The target is an FKBP-type peptidyl-prolyl cis-trans isomerase from Spirochaetales.

Target sequence: GTGTKVQAGNTVSVNYKGMFLNGEVFDASDFHGGPFQFQAGAGRVIPGWDQMVLDMKKGEKRIAVLPPELAYGERGAGGVIPPNAFLVFEMELVAIK

Starting nanobody, numbered sequentially along its chain: QVQLVESGGGLVQPGGSLRLSCVDSRSSFSFASRNWYRQAPGKERELVAALIGRGITKYADSVKGRFTISRDNAKNTVYLQMRDLKPEDTAVYYCNLVKFRFNSPDPWGQGTQVTVSS

Predicted starting complex, target first:
Amino acid sequence: GTGTKVQAGNTVSVNYKGMFLNGEVFDASDFHGGPFQFQAGAGRVIPGWDQMVLDMKKGEKRIAVLPPELAYGERGAGGVIPPNAFLVFEMELVAIK
Amino acid sequence: QVQLVESGGGLVQPGGSLRLSCVDSRSSFSFASRNWYRQAPGKERELVAALIGRGITKYADSVKGRFTISRDNAKNTVYLQMRDLKPEDTAVYYCNLVKFRFNSPDPWGQGTQVTVSS
Repeated sequence: GTGTKVQAGNTVSVNYKGMFLNGEVFDASDFHGGPFQFQAGAGRVIPGWDQMVLDMKKGEKRIAVLPPELAYGERGAGGVIPPNAFLVFEMELVAIK
Repeated sequence: QVQLVESGGGLVQPGGSLRLSCVDSRSSFSFASRNWYRQAPGKERELVAALIGRGITKYADSVKGRFTISRDNAKNTVYLQMRDLKPEDTAVYYCNLVKFRFNSPDPWGQGTQVTVSS
């Protein structure tokens, strides 16, 4: 990273890839034509994402395994993410605004 | 507020085809998948097909090779092309969005009935 650290309330721009433990990709920023923007620490994304970005610096790439309580829990997501799934996210913090 | 409208269902003979449509009146969705589900009488609603981003697709095993999900961005419409229909495909079909990164499901619409019977 470049040394500029994310602060809660910053709007961040991230590239990401979400995978199941077997490596199967279920979502990626590339599928949507570019990075995703959200407000860090605001509870507007799954909790594991807020935790990841609040520990990141601009330009940093990180991979994390998220337990279900930091992702989609017992409910899962739309039949695509099963209940109680552990998920792997690669994330690149491309901008802090 | 209901934002997705399903249509195209009907009565069809076994082996027949139908194309279902799902129109999104919100004009765009970012970072979401558009999914088709079905619910047969006495059964739980199940995922049939998912379209993620620019054409990454997932299908239930029971429909793989027979159903194709596709998208027309100009019409803001997602289709489910159903071929080689079987009596076990009889169900109400629904579309809905999944917004990965959020834990906030959209409400279900009325759906469209597909009946496969001779």

The structures and binding effects below are a prediction model's presumably reasonable guesses, and none has been measured.

Problem. The binder's Phe31 rests against target Tyr16, His32, Pro35 and Phe36. Its Asn35 grazes target Gly78 and Val80, and its Gly53 grazes target Phe31 and His32. If the starting design acquires Phe31Asn, Asn35Phe and Gly53Tyr, which direction would binding move?

Solution. Sharply downward, the model predicts, and it cannot place the variant reliably. Losing an aromatic contact while adding rings in place of small residues may spoil the fit. The starting design remains the running best.

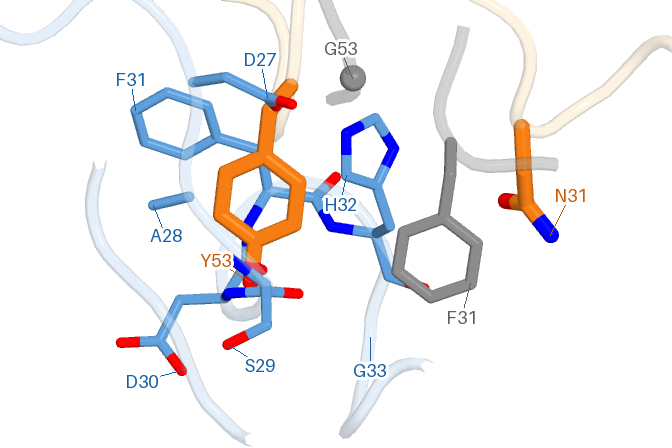
Phe31Asn and Gly53Tyr, overlaid on the earlier pose near target Phe31 and His32, with old side chains gray, new ones orange and target residues blue. Dashes in these pictures mark polar contacts in a single prediction; the text goes by what most predictions agree on, which may be fewer bonds.

Problem. The binder's Ala32 brushes target His32, while Phe102 in CDR3 lies against target Phe36 and Arg44. Would Ala32Val with Phe102Tyr be a step backward?

Solution. No, a predicted step forward, and the variant becomes the running best. Both residues keep their partners, and the binder's Phe31 now also reaches target Ser29. Tyrosine's hydroxyl may suit the polar surroundings of Arg44, but either substitution could be responsible.

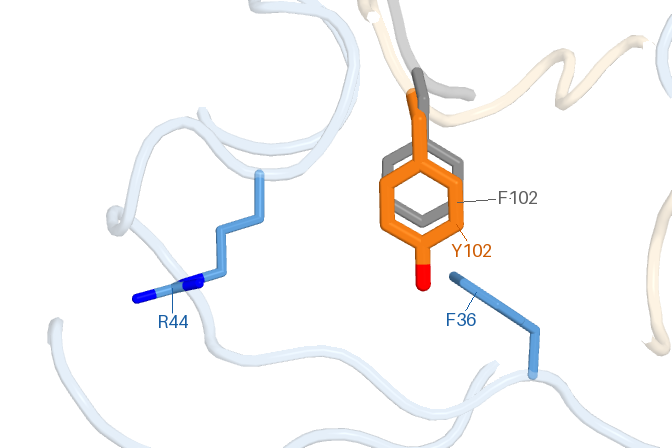
Phe102Tyr beside target Phe36 and Arg44.

Problem. In CDR2, Ile52 contacts target Phe26 and Asp27, next to Gly53. I need a binder at least as good as the running best. Does the Ile52Arg, Gly53Leu variant clear that bar?

Solution. No, it is predicted to fall far short, with no dependable binding mode. Although arginine could in principle pair with target Asp27, two larger neighbors probably crowd this loop.

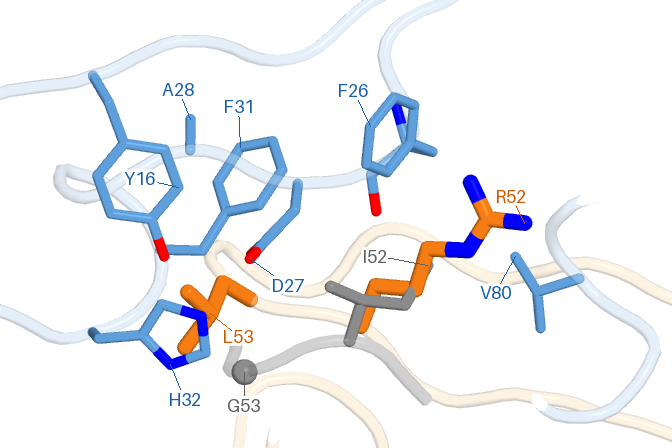
Ile52Arg and Gly53Leu, overlaid on the earlier pose near target Phe26, Asp27 and Phe31.

Problem. The binder's Asn35 skims target Gly78 and Val80, Ile56 leans on target Phe31, and Tyr102 meets target Phe36 and Arg44. With Asn35Gln, Ile56Val and Tyr102Arg, which way would binding move?

Solution. Downward, most likely, so the running best stands. Gln35 and Val56 keep the same partners, while Arg102 only grazes target Arg44, Ile46 and Tyr72. Elsewhere, Ile52 gains target Phe31, and Arg101 gains a backbone hydrogen bond to target Tyr72. The lost ring contact is a possible cost, but these substitutions are not separated here.

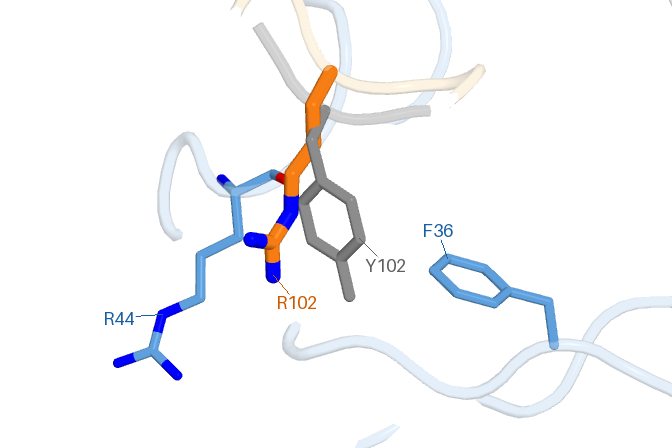
Tyr102Arg near target Phe36 and Arg44.

Problem. The binder's Val32 lightly touches target His32, and Arg54 makes a backbone-to-backbone hydrogen bond with target Phe31. Would Val32His with Arg54Tyr be a step backward?

Solution. Yes, predicted binding worsens. Tyr54 keeps that bond and settles against target Phe31 and His32, the binder's new His32 remains marginal, and Arg101 gains a backbone bond to target Tyr72. These added contacts do not explain the decline.

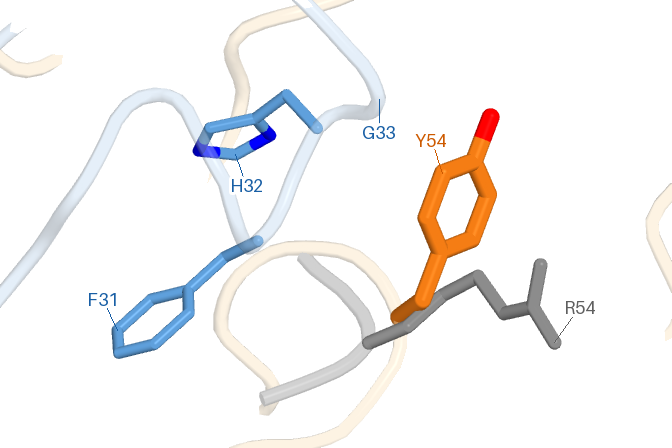
Arg54Tyr beside target Phe31, His32 and Gly33.

Problem. The binder's Ile52 contacts target Phe26 and Asp27, Ile56 target Phe31, and Tyr102 target Phe36 and Arg44. Does a variant with Ile52Val, Ile56Val and Tyr102Arg at least match the running best?

Solution. Yes, it is predicted to surpass it, and all three substitutions carry forward. Val52 touches target Asp27 and Phe31, Val56 keeps target Phe31, and Arg102 only brushes target Arg44 and Ile46. The earlier Tyr102Arg variant differs only in having Gln35 and Ile52, so the contrast comes from avoiding glutamine, gaining valine, or both. The shorter valine may let CDR2 sit more comfortably.

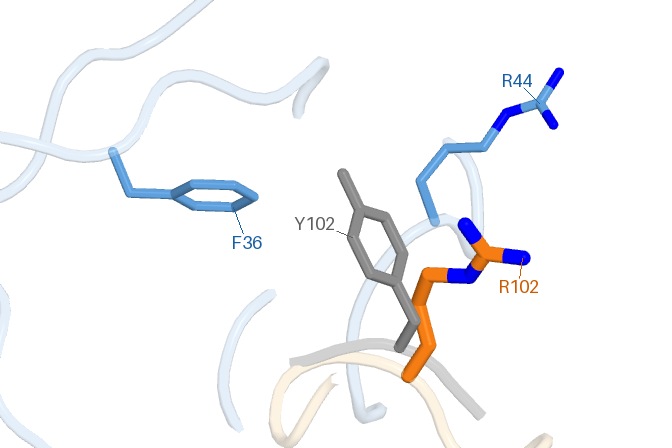
Tyr102Arg alongside target Phe36 and Arg44.

Problem. The binder's Gly53 skims target Phe31 and His32. Its Asn103 lies against target Tyr72 and makes a backbone hydrogen bond to target Arg75. Where would Gly53Phe with Asn103His take binding?

Solution. Far downward in the prediction, which finds no settled arrangement. A ring at 53 may not fit, though histidine could also disturb CDR3.

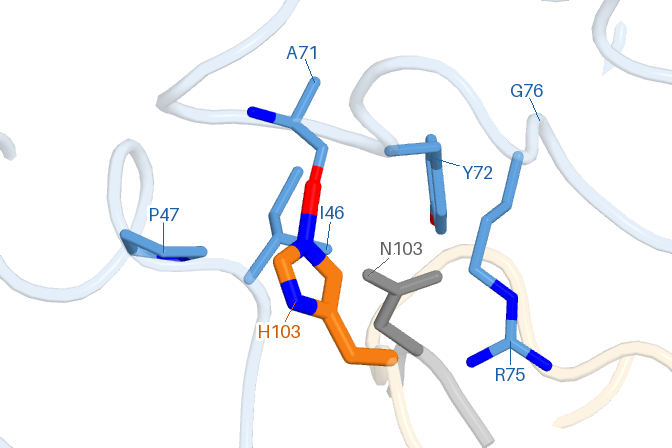
Asn103His near target Tyr72, Arg75 and Gly76.

Problem. The binder's Val98 rests on target Ala77 and Gly78, and Gly53 borders target Phe31 and His32. Would Gly53Ser with Val98Ala be a step backward?

Solution. Yes, a large predicted one, leaving the pose uncertain. Serine is small, so position 53 may need glycine's backbone freedom as well as its size. Trimming the nonpolar contact at 98 could also contribute.

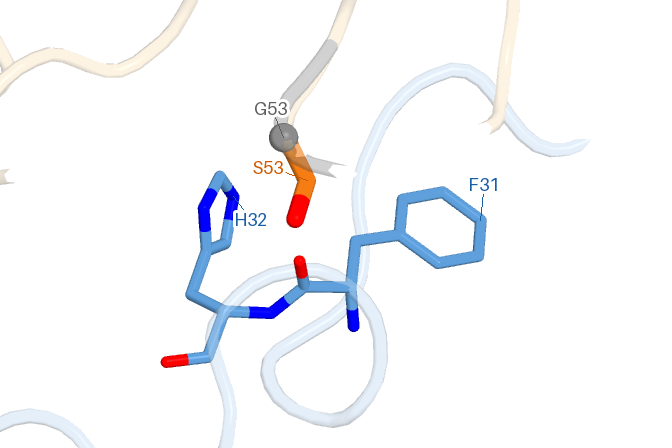
Gly53Ser, overlaid on the earlier pose beside target Phe31 and His32.

Problem. The binder's Val52 and Val56 flank target Phe31, Val52 also touches target Asp27, and Arg54 bonds to that phenylalanine's backbone. Is a variant with Val52Pro, Arg54Leu and Val56His at least as good as the running best?

Solution. No, it is expected to be much weaker, and no convincing complex emerges. Proline restricts the backbone and lacks an amide hydrogen, so it may distort CDR2, although the other substitutions cannot be cleared.

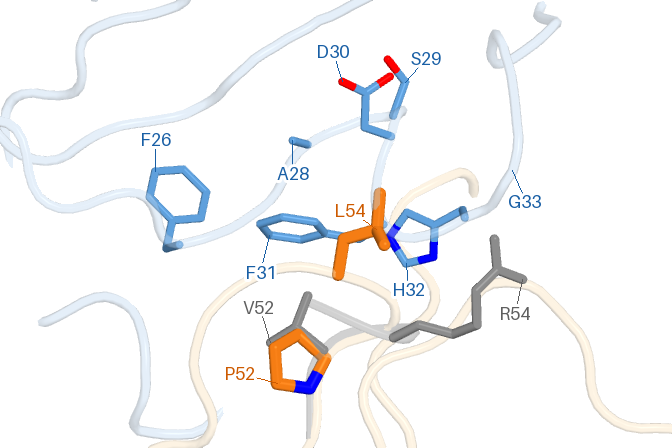
Val52Pro and Arg54Leu, overlaid on the earlier pose near target Phe26, Phe31 and His32.

Problem. In CDR3, Val98 covers target Ala77 and Gly78. Phe100 nestles among target Phe26, Asp27, Ala77, Val80 and Ile81, with a backbone bond to target Tyr72. Arg101 lies against target Phe36 and Trp49 and bonds backbone to backbone with target Ile46. How would binding move with Val98Tyr, Phe100Tyr and Arg101Lys?

Solution. Steeply downward, most likely, as the model cannot settle on a pose. Even conservative changes may be costly here: Tyr100 brings a hydroxyl into a largely nonpolar pocket. The much bulkier Tyr98 is another suspect.

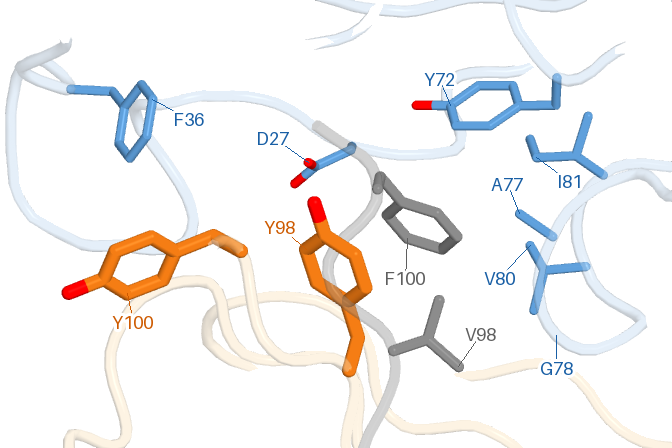
Phe100Tyr and Val98Tyr, overlaid on the earlier pose near target Ala77, Gly78, Val80 and Ile81.

Problem. The binder's Val52 touches target Asp27 and Phe31, while Pro105 grazes target Arg75. Would Val52Ile with Pro105Glu be a step backward?

Solution. No, the prediction is more like standing still, and the running best stays. Ile52 keeps only target Phe31, and Phe100 loses target Ala77. Glu105 makes no lasting contact, so the nearby opposite charge of Arg75 apparently goes unused.

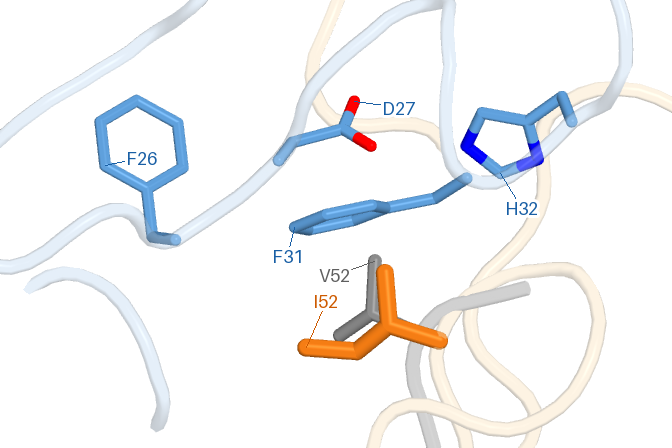
Val52Ile near target Phe26, Asp27 and Phe31.

Problem. The binder's Gly53 and Gly55 both skim target Phe31, and Gly53 also skims target His32. Does the Gly53His, Gly55Phe variant reach the standard of the running best?

Solution. No, predicted binding falls far below it. Both new rings contact target Phe31, but Val56 loses that residue, Arg54 loses its backbone bond to it, and Val52 loses target Asp27. The rings seem to displace the loop from its original seat.

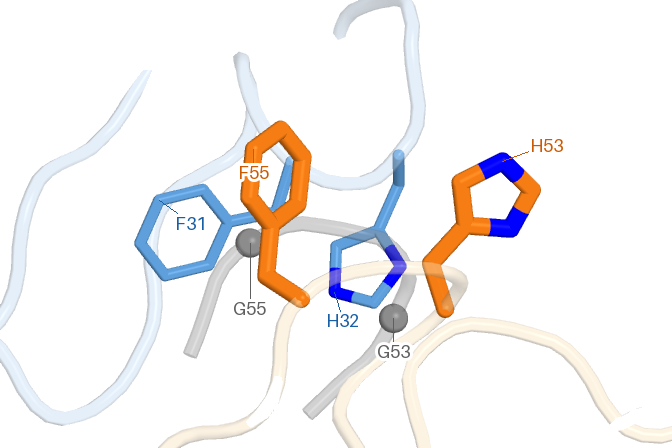
Gly53His and Gly55Phe beside target Phe31 and His32.

Problem. The binder's Arg101 contacts target Phe36, Trp49 and the Ile46 backbone, and Gly53 sits beside target Phe31 and His32. Which way would Gly53Met with Arg101Leu move binding?

Solution. Strongly downward, by prediction, with no trustworthy pose. Leucine is chemically reasonable among aromatic rings, so suspicion falls mainly on replacing Gly53.

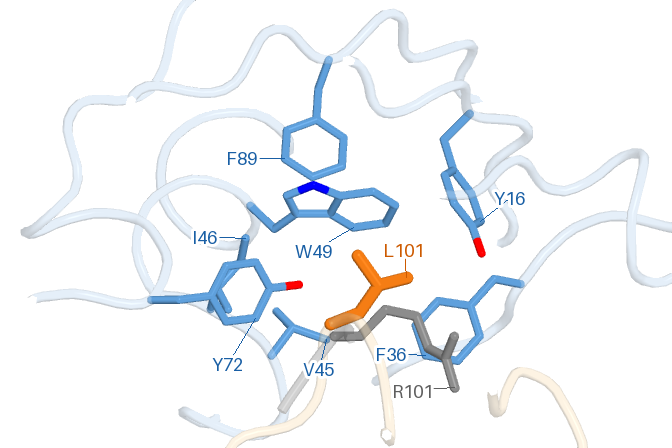
Arg101Leu among target Tyr16, Phe36, Ile46 and Trp49.

Problem. The binder's Phe31 contacts target Tyr16, Ser29, His32, Pro35 and Phe36, while Arg101 meets target Phe36, Trp49 and Ile46. Would Phe31His with Arg101Leu be a step backward?

Solution. No, predicted binding holds about level, so the running best is unchanged. His31 keeps target Tyr16, His32 and Phe36 and hydrogen-bonds to the target's Gly34 backbone. Leu101 retains arginine's contacts and adds target Tyr16. Arg102 gains target Phe36, while Val98 loses target Ala77 and Phe100 loses target Phe26. Position 101 thus seems able to do without a charge, which further implicates Gly53Met in the previous variant.

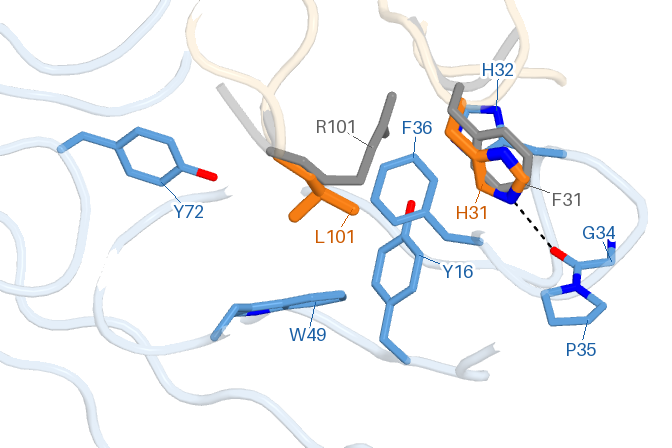
Phe31His and Arg101Leu near target Tyr16, Gly34, Phe36 and Trp49.

Problem. The binder's Gly55 brushes target Phe31, Val98 rests on target Ala77 and Gly78, and Phe100 fills the pocket by target Phe26, Val80 and Ile81. Can Gly55Leu, Val98Gln and Phe100Leu together match the running best?

Solution. No, they are predicted to miss by a wide margin, and the binder's placement becomes uncertain. Leucine may underfill the pocket, and polar glutamine may suit valine's small nonpolar patch poorly. Gly55Leu's share is unknown.

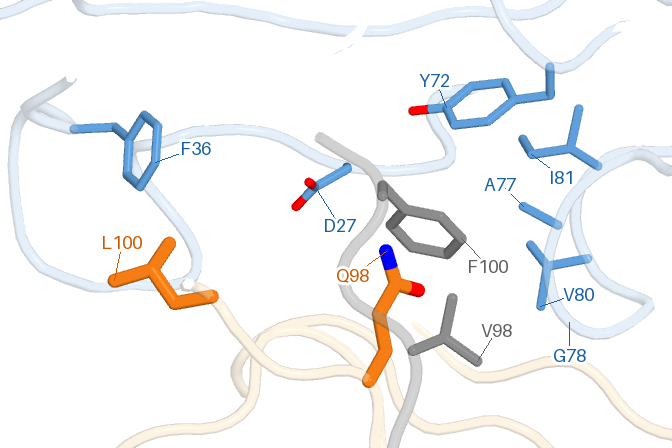
Phe100Leu and Val98Gln, overlaid on the earlier pose near target Ala77, Gly78, Val80 and Ile81.

Problem. The binder's Asn35 grazes target Gly78 and Val80, Val52 touches target Asp27 and Phe31, and Arg101 reaches target Phe36, Trp49 and Ile46. Where would binding go with Asn35Leu, Val52Ile and Arg101Val?

Solution. Far downward, most likely, with no reliable pose. Ile52 has been tolerated before, which points toward the other substitutions. Valine may be too short to reach the aromatic wall that arginine and leucine touch, or Asn35 may help support the loops.

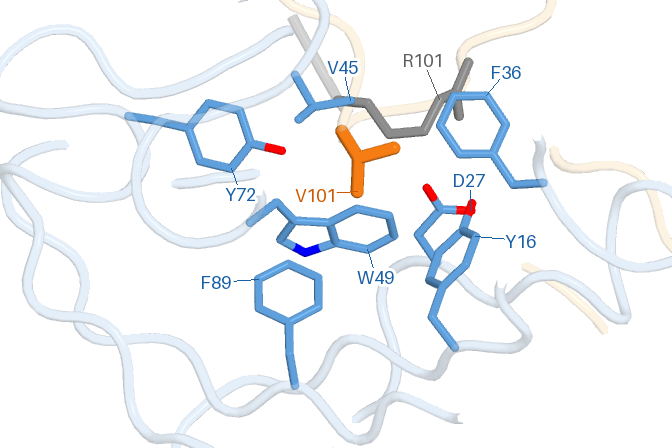
Arg101Val near target Tyr16, Phe36 and Trp49.

Problem. The binder's Gly55 skims target Phe31, and Arg102 skims target Arg44 and Ile46. Would Gly55Val with Arg102Tyr be a step backward?

Solution. No, it is a predicted step forward and becomes the running best. Val55 and the binder's Thr57 now lie against target Phe31, while Val56 lets go. Tyr102 rests on target Arg44. A compact nonpolar group at 55 and the removal of like charges near Arg44 could both help, though neither is tested alone.

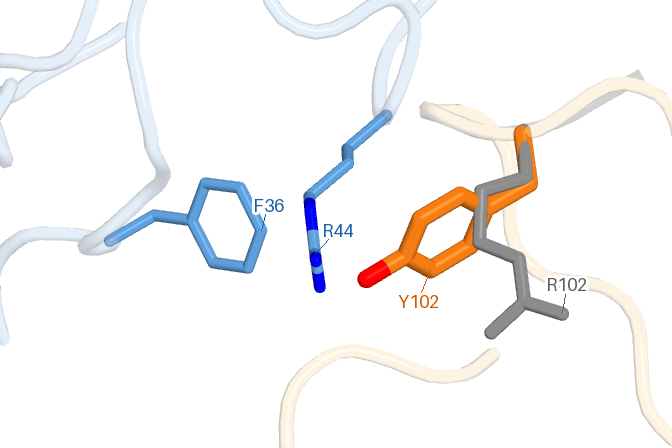
Arg102Tyr beside target Phe36 and Arg44.

Problem. The binder's Val52 touches target Asp27 and Phe31, and Val56 has no stable partner. Arg101 forms a salt bridge with target Asp27 alongside its contacts with target Phe36, Trp49 and Ile46. Does the Val52Ile, Val56Lys, Arg101Gly variant at least equal the running best?

Solution. No, predicted binding is much poorer. Gly101 keeps only the backbone bond to target Ile46, and Phe100 loses target Ala77 and Ile81. Ile52 makes only glancing contacts, and Lys56 takes over target Phe31 from Thr57. Emptying the aromatic pocket at 101 is probably the main cost.

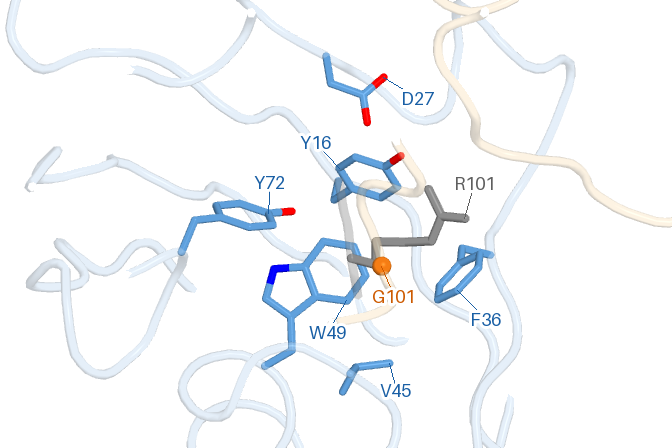
Arg101Gly near target Tyr16, Asp27, Phe36 and Trp49.

Problem. Neither Ser28 nor Val56 of the binder contacts the target consistently. With Ser28Thr and Val56Lys, which direction would binding move?

Solution. Downward, the model predicts, so neither is kept. Thr28 still has no steady partner, Lys56 again replaces Thr57 against target Phe31, and Arg101 gains a hydrogen bond to target Tyr16. The exchange at Phe31 may be unfavorable, but the contacts give no clear explanation.

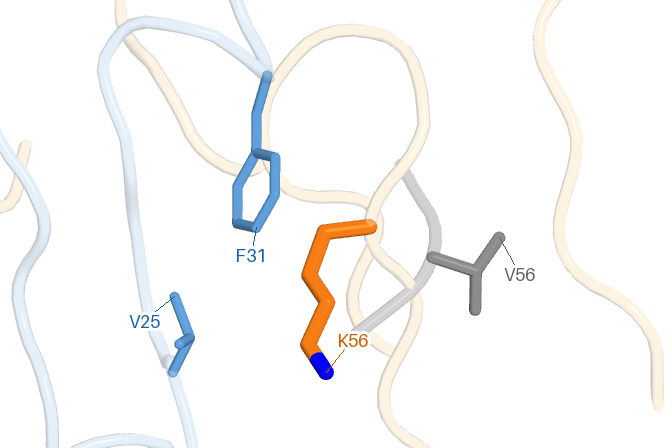
Val56Lys near target Val25 and Phe31.

The overall best design carries Ala32Val, Ile52Val, Gly55Val, Ile56Val and Phe102Tyr. It is predicted to bind far better than the start, with a confidently modelled interface.

Final sequence: QVQLVESGGGLVQPGGSLRLSCVDSRSSFSFVSRNWYRQAPGKERELVAALVGRVVTKYADSVKGRFTISRDNAKNTVYLQMRDLKPEDTAVYYCNLVKFRYNSPDPWGQGTQVTVSS

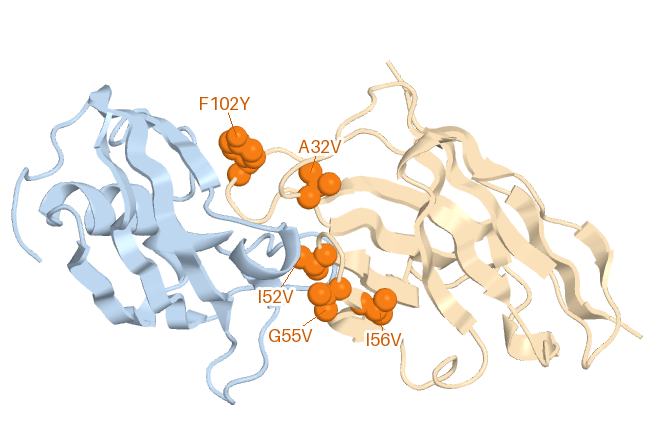
The final complex, with the target pale blue, the binder pale orange and side chains that differ from the start as orange spheres.

The predictions favor a CDR3 that fills the target's largely nonpolar cavity. That means phenylalanine at 100, against target Phe26, Val80 and Ile81, and a side chain at 101 long enough to reach target Phe36 and Trp49. Arginine there can also pair with target Asp27, though leucine is tolerated alongside His31. Valine at 98 and tyrosine at 102, beside target Arg44, complete the loop's preferred set. Elsewhere, the binder's position 31 favors a ring against target Tyr16, His32 and Phe36, and framework Tyr37 hydrogen-bonds to the target's Gly78 backbone.

Around target Phe31, the predictions favor compact valines at binder positions 52 and 55, an intact backbone bond from 54, and glycine at 53. Every variant replacing Gly53 is predicted to be far worse, although each carries other substitutions too. With the same caveat, the predictions argue against replacing Asn35, Val98 or Phe100, shrinking 101 to valine or glycine, putting lysine at 56, and crowding CDR2 with rings.